The target is an ATPase AAA-type core domain-containing protein from unclassified Euryarchaeota, possibly a single domain of it.

Target sequence: MLHLIDDWMGHERIKIGGEQEIMLRLFLLAIRYPDTLLFDSLDEVLVNDIRRLSAYLHFSSHTYTIWDDDTRRGLAKLGFEIPDTKNADPFIYGAYVGTIELIKDLAPFTCFLEHDVPRQRLFQAALAAYGRE

Starting antibody Fv, numbered sequentially along each chain: VH: EVQLQQSGPELVKPGASVKISCKASGYDFLFAIMHWVKQSHGKSLEWVGYTIPFFGKTGYNQKFKSKATLTLDNSSRTAYMELRSLTSEDSAVYYCVRSDVTERGGGFDYWGQGTTLTVSS VL: DIKMTQSPSSMYASLGERVTITCKASQGVVIFFSWFQQKPGKSPKTLIYRASSLDDGVPSRFSGSGSGQDYSLTISSLEYEDMGIYYCLQTLGKVRTFGAGTKLELK

Structure prediction before any mutation:
């Protein structure tokens, strides 16, 4: 799973495997909602790269929104400033994902009901498109 | 059913150390975060720190870093907090608290019954 | 550290009254916010998680609101069993911090 995400993102494959990967994968499947202490702990075990780490977590739980510049720009246009970073900073990522979860609950979702894509990804795509405008 | 059973009340003299235990049951001990909270004078709540059994990781509120040591015994599903160089200001009720990492997003969901520590001269 | 300013520190209210307790964070904590109730001689009990989600077994008269720095806990119709101390907690920062508590007394 982690290597498929690396290949999809165009990154060099993360160096973890065997029984360590199996146990870590079972743990990642148990986490369903963002926690800043877990994110902080995972940057030491997996990778200190906010985009890669958020991608790994996103495929375990969609509430971990993938870090993206257009999405962050969309948030800024809505009045929510999130500092830019390359490192897996748990406070910055927590503010990012928490803000997205907050405004996702306020958004009218009738325009997304007929798509075959998960709701979280449709919402992020709309927010990123808004950020590009 | 989730249960956190703490060790009993402690009455100790200044300068001593004490080790409070918190035995967990009813859930997979590896798949949660254990926190410790101090309650002073029956009201003031302060977060002491945490342990993550899966990673064997421990973190502290800086205020308590020189006072507390948090440890785990995964085989007995028990968390420990040792408090050292005790003074009367350490007299409090201490709680262990679980964070559920599944649905509640790191919120505190189960509290131990508390351990009363009295430091008297 | 994120400071949590809780108001009021204590209050008296009558049965059936609508009660509101507030908590202000020194910076935005979005959804990483919880409310707890502590009855005399008991451990704290979670009421609200993720700012507005009611925990299992909590009566529907309790509700939470807020999303930035300003959060409220509301009891729509106060009952005798609601006496105790109420605390807010933020879990966004690496250091978890509580409000100072609101003691709710029946009149």

Every structure and binding effect described here is predicted by computation, not measured.

## Light-chain 31 and 32

What happens when light-chain isoleucine 31 goes to tyrosine and phenylalanine 32 to glutamate? Predicted binding is far weaker, so the starting design remains the reference. Ile31 lies against target Tyr33, Gly98 and Glu101, and Phe32 covers target Pro34, Gly94 and Gly98. The new tyrosine only grazes the target, and the glutamate finds no lasting partner. Helical glycines leave a shallow surface that probably suits a nonpolar cover better than a charge.

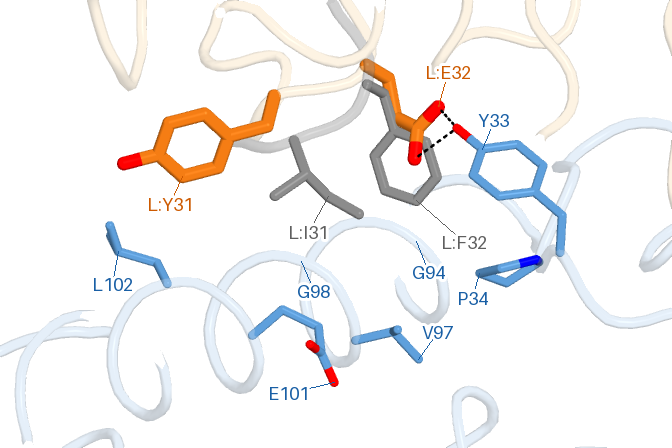
Light-chain isoleucine 31 to tyrosine and phenylalanine 32 to glutamate near target Tyr33, Pro34, Gly94 and Gly98, with old side chains gray, new ones orange and target residues blue. These views use one predicted model apiece and draw its polar contacts as dashes; some don't hold up in repeat predictions, and the text doesn't count them.

## Heavy-chain 102, light-chain 93

Does it help to change heavy-chain threonine 102 to isoleucine and light-chain glycine 93 to serine? The variant ranks about the same, and the reference stays. Position 102 trades a backbone hydrogen bond with target Tyr33 for packing against target Ala30 and Arg32, while Ser93 meets target Phe91. Gains and losses may cancel.

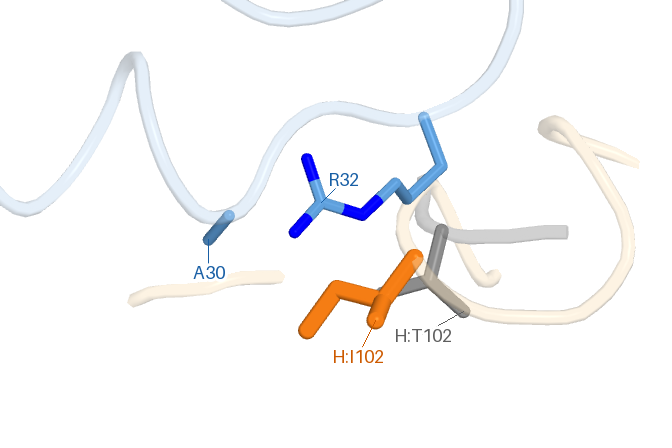
Heavy-chain threonine 102 to isoleucine beside target Ala30 and Arg32.

## Heavy-chain 101, light-chain 53

What about heavy-chain valine 101 to phenylalanine, with light-chain serine 53 to lysine? Predicted binding is stronger, and this becomes the reference. In CDR-H3, Phe101 keeps valine's contacts with target Ile31 and Leu38, reaches target Phe27, and adds a backbone hydrogen bond with target Tyr33 to the one with Arg32. Light-chain Arg50 also gains a hydrogen bond to that tyrosine. Lys53 merely brushes target Asp105, though its contribution cannot be separated out.

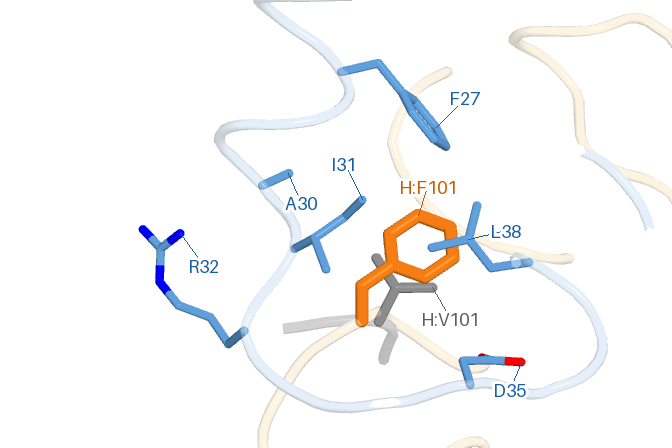
Heavy-chain valine 101 to phenylalanine among target Phe27, Ile31, Arg32 and Leu38.

## Light-chain 50 and 53

How does CDR-L2 respond to light-chain arginine 50 to asparagine and lysine 53 to histidine? The result is a poorer predicted binder. Arg50 both rests against target Tyr33 and hydrogen-bonds to it, whereas the shorter asparagine hardly reaches it. His53 stays as marginal as the lysine, so the loosened hold on Tyr33 is the likelier cause.

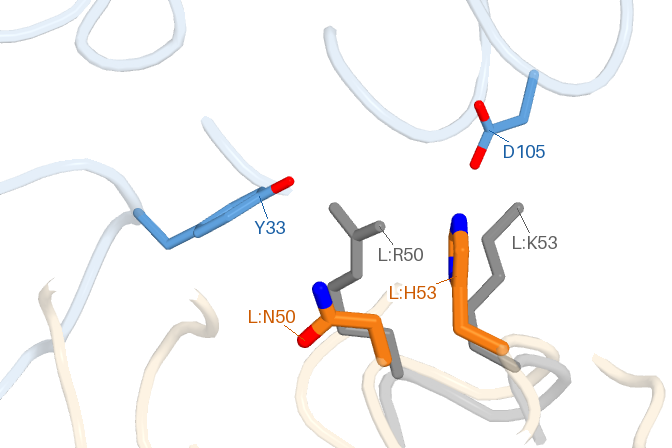
Light-chain arginine 50 to asparagine and lysine 53 to histidine, with target Tyr33 and Asp105.

## Heavy-chain 101 and 102

Suppose heavy-chain phenylalanine 101 goes to leucine and threonine 102 to isoleucine: what follows? The pair is computed to be unfavorable. Leu101 still touches target Phe27, Ile31 and Leu38 and adds Asp35, but loses the backbone hydrogen bond with target Tyr33. Position 102 makes little contact either way. Backbone pairing may matter more here than nonpolar contact.

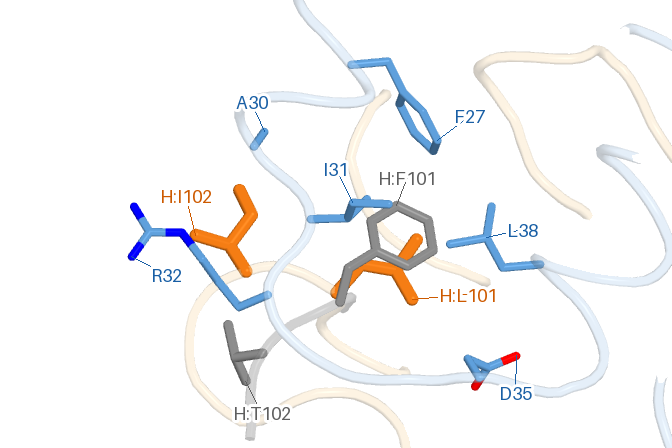
Heavy-chain phenylalanine 101 to leucine and threonine 102 to isoleucine near target Phe27, Ile31, Arg32 and Leu38.

## Heavy-chain 50 and 54

What do heavy-chain tyrosine 50 to tryptophan and phenylalanine 54 to arginine do in CDR-H2? This variant ranks worse. Either ring at 50 contacts target Leu37. Phe54, however, spans target Met23, Leu24 and Phe27, and arginine keeps only Phe27. Heavy-chain Phe55 also loses target Leu24 and Val45. This oily helical patch seems ill suited to a charge.

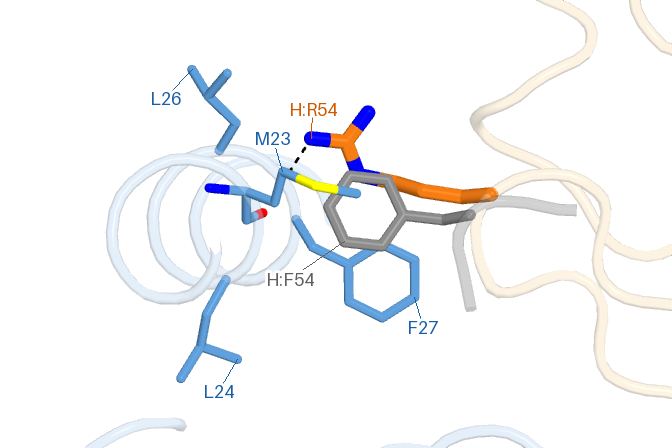
Heavy-chain phenylalanine 54 to arginine beside target Met23, Leu24 and Phe27.

## Heavy-chain 35 and 106

What comes of heavy-chain histidine 35 to tyrosine and glycine 106 to tyrosine? Predicted binding is weaker. The new rings firm up faint contacts, Tyr35 with target Leu37 and Tyr106 with target Pro34. But target Tyr33 loses its packing with light-chain Ile31 and its hydrogen bond with light-chain Arg50. The added bulk may disturb the fit around this target loop.

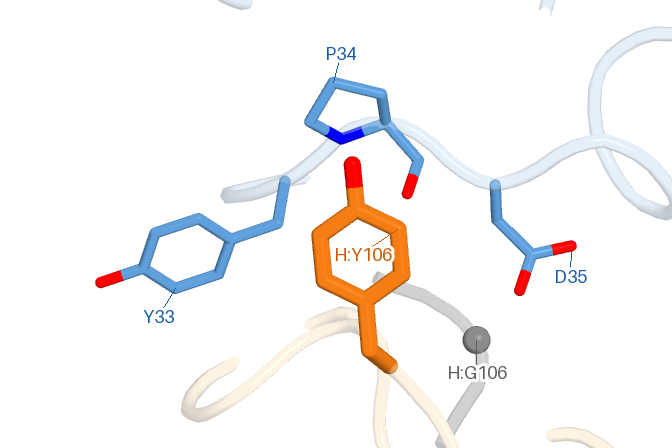
Heavy-chain glycine 106 to tyrosine near target Tyr33, Pro34 and Asp35.

## Heavy-chain 50, light-chain 96

How do heavy-chain tyrosine 50 to isoleucine and light-chain arginine 96 to tyrosine fare? They are computed to be unfavorable. Both positions keep touching target Leu37. But Arg96, in CDR-L3, also forms a salt bridge with target Asp35 and a hydrogen bond to target Thr36, and the neutral tyrosine makes neither. Leaving the aspartate without that partner is a plausible cost.

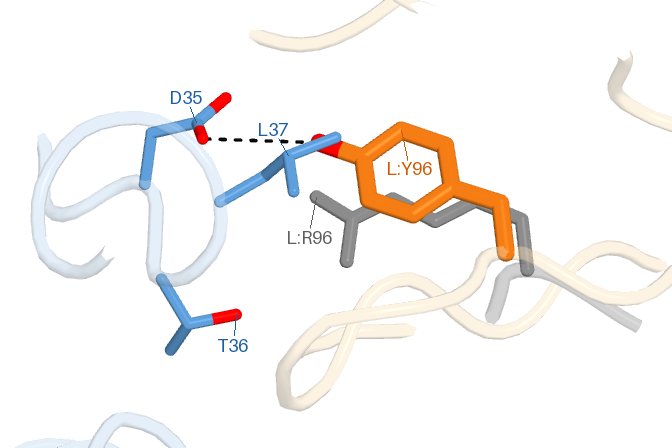
Light-chain arginine 96 to tyrosine beside target Asp35, Thr36 and Leu37.

## Heavy-chain 50 and 54 again

And heavy-chain tyrosine 50 to asparagine, with phenylalanine 54 to leucine? The variant is a poorer predicted binder. Asn50 scarcely reaches target Leu37, and Leu54 keeps target Met23 and Phe27 but gives up Leu24, as does heavy-chain Phe55. Smaller side chains appear to leave these nonpolar surfaces less well covered.

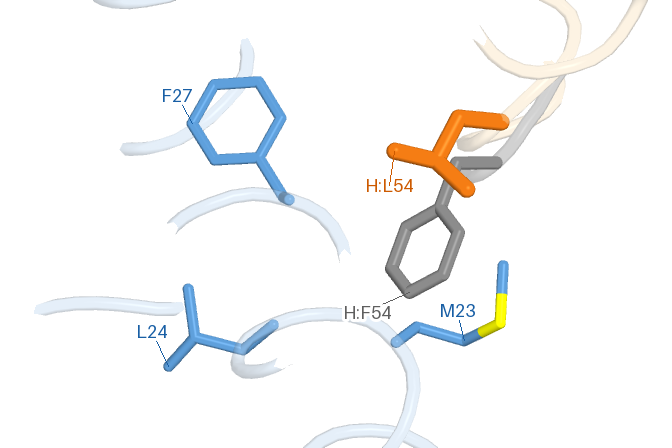
Heavy-chain phenylalanine 54 to leucine beside target Met23, Leu24 and Phe27.

## Heavy-chain 105, light-chain 92

What is the effect of heavy-chain glycine 105 to valine and light-chain leucine 92 to aspartate? Predicted binding is weaker. Val105, like glycine, only skims target Tyr33. Asp92 preserves the backbone hydrogen bond to target Thr36 but loses leucine's contacts with target Phe91 and Gly94. A carboxylate is probably a poor match for that nonpolar helix face.

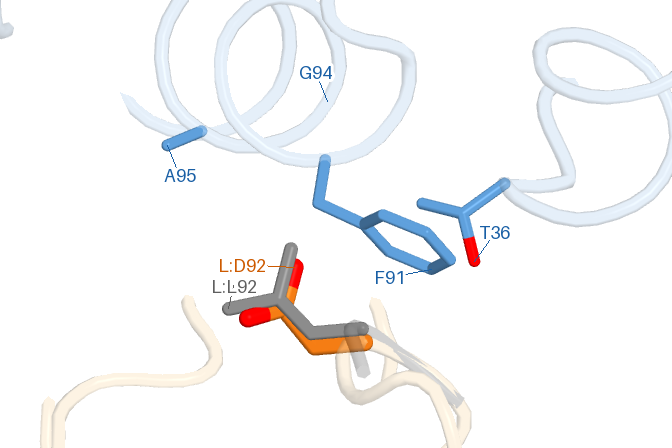
Light-chain leucine 92 to aspartate near target Thr36, Phe91 and Gly94.

## Heavy-chain 105, light-chain 30

Where do heavy-chain glycine 105 to aspartate and light-chain valine 30 to isoleucine take the design? It ranks worse. Ile30 adds target Ala95 to valine's contacts with Gly98 and Leu102, but Asp105 makes no persistent contact. Target Tyr33 again loses light-chain Ile31 and the hydrogen bond from light-chain Arg50, which may outweigh the gain.

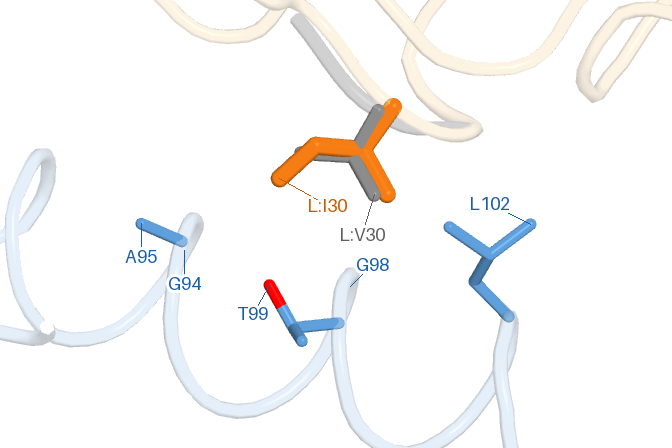
Light-chain valine 30 to isoleucine against target Ala95, Gly98 and Leu102.

## Heavy-chain 106, light-chain 50

What if heavy-chain glycine 106 goes to valine and light-chain arginine 50 to phenylalanine? The combination is computed to be unfavorable. Val106 loses glycine's faint contact with the target. Phe50 lies against target Tyr33 and Pro34 but cannot offer arginine's hydrogen bond, and light-chain Ile31 slips off Tyr33. Packing alone seems insufficient at 50, though the valine may share the blame.

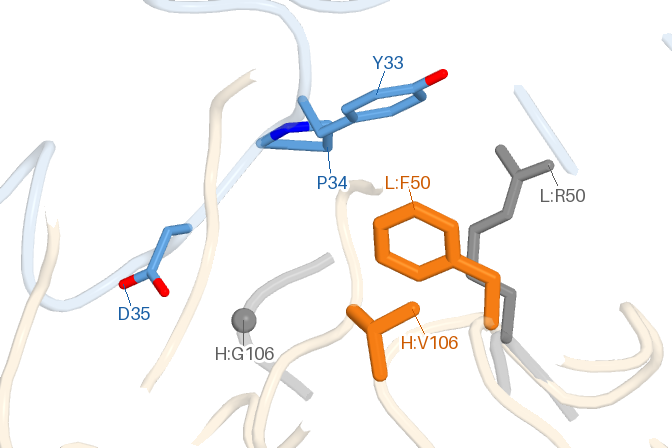
Light-chain arginine 50 to phenylalanine and heavy-chain glycine 106 to valine near target Tyr33, Pro34 and Asp35.

## Light-chain 31 and 32 again

How does CDR-L1 take light-chain isoleucine 31 to proline and phenylalanine 32 to serine? Predicted binding is far weaker, and the variant cannot be placed reliably on the target, so its contacts are unknown. The original pair covers target Tyr33 and Pro34 and the helix from Gly94 to Leu102. Serine removes a large nonpolar surface, and proline may reshape the loop.

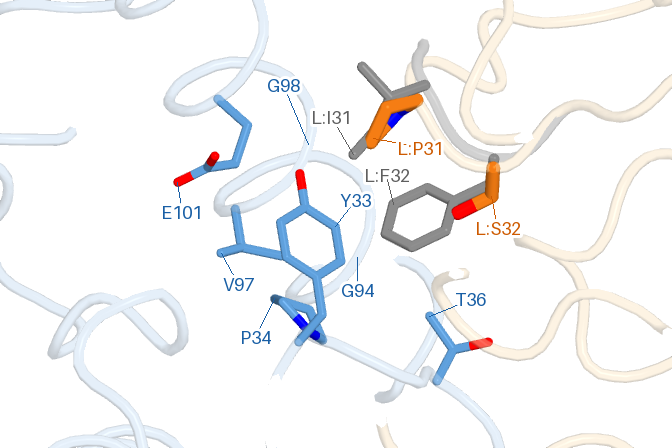
Light-chain isoleucine 31 to proline and phenylalanine 32 to serine, laid onto the reference pose near target Tyr33, Pro34, Gly94 and Gly98.

## Heavy-chain 101 and 105

What would you expect from heavy-chain phenylalanine 101 to aspartate and glycine 105 to alanine? The variant is a better predicted binder and becomes the reference. Asp101 gives up target Phe27 and Leu38 but keeps Ile31 and the backbone hydrogen bonds with Arg32 and Tyr33. Ala105 settles against target Tyr33, which glycine, valine and aspartate did not do. A methyl group may be just the size for this spot, but neither mutation is tested alone, and the contacts show no gain from Asp101.

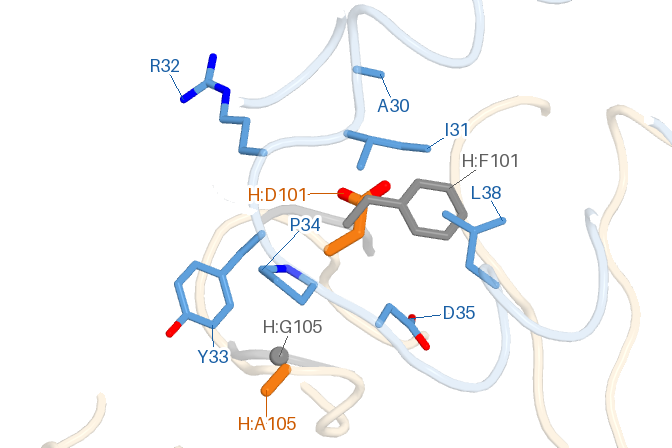
Heavy-chain phenylalanine 101 to aspartate and glycine 105 to alanine near target Ile31, Arg32, Tyr33 and Leu38.

## Heavy-chain 32, light-chain 93

Do heavy-chain alanine 32 to valine and light-chain glycine 93 to serine make a difference? Predicted binding is essentially unchanged, and the reference stays. Neither residue at 32 engages the target. Ser93 loses glycine's backbone hydrogen bonds with target Thr36 and Leu37, but light-chain Leu92 picks up one to Thr36, perhaps compensating.

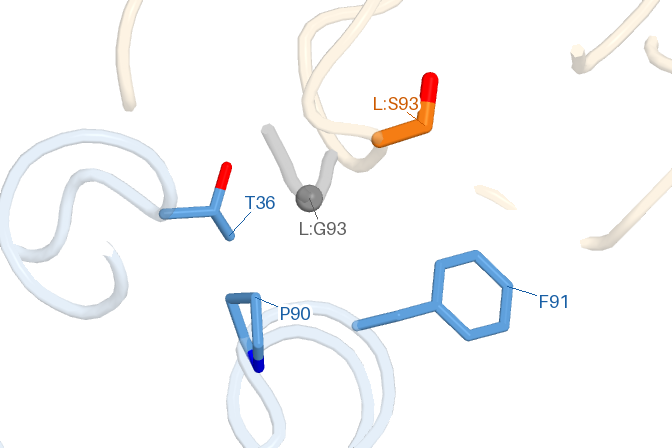
Light-chain glycine 93 to serine near target Thr36, Pro90 and Phe91.

## The best design and what the target wants

The best design carries heavy-chain valine 101 to aspartate, heavy-chain glycine 105 to alanine and light-chain serine 53 to lysine. It ranks far better than the start, with a moderately confident predicted interface.

Final sequence: VH: EVQLQQSGPELVKPGASVKISCKASGYDFLFAIMHWVKQSHGKSLEWVGYTIPFFGKTGYNQKFKSKATLTLDNSSRTAYMELRSLTSEDSAVYYCVRSDDTERAGGFDYWGQGTTLTVSS VL: DIKMTQSPSSMYASLGERVTITCKASQGVVIFFSWFQQKPGKSPKTLIYRASKLDDGVPSRFSGSGSGQDYSLTISSLEYEDMGIYYCLQTLGKVRTFGAGTKLELK

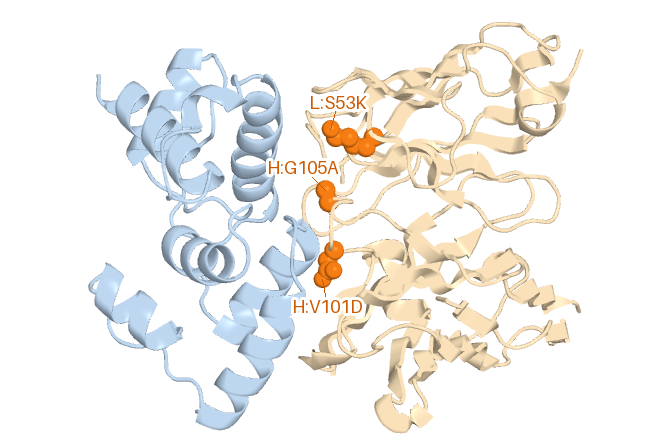
The whole final complex, with the target pale blue, the binder pale orange and side chains that differ from the start as orange spheres.

So what do the predictions favor? Because mutations came in pairs, each preference is an inference. Around the target loop from Ile31 to Asp35, they favor backbone hydrogen bonds from heavy-chain 101, which needs no large nonpolar side chain. They also favor alanine at heavy-chain 105, glycine at heavy-chain 106, and light-chain arginines at 50 and 96 to meet target Tyr33 and Asp35.

On the flanking helices, they favor nonpolar cover: heavy-chain Phe54 and Phe55 over the patch around target Leu24 and Phe27, heavy-chain Tyr50 at target Leu37, and light-chain Ile31, Phe32 and Leu92 along the face bearing target Phe91, Gly94 and Gly98. They disfavor charges on those patches, bulk that loosens the hold on target Tyr33 and, most strongly, the tested replacements of light-chain Ile31 and Phe32 together.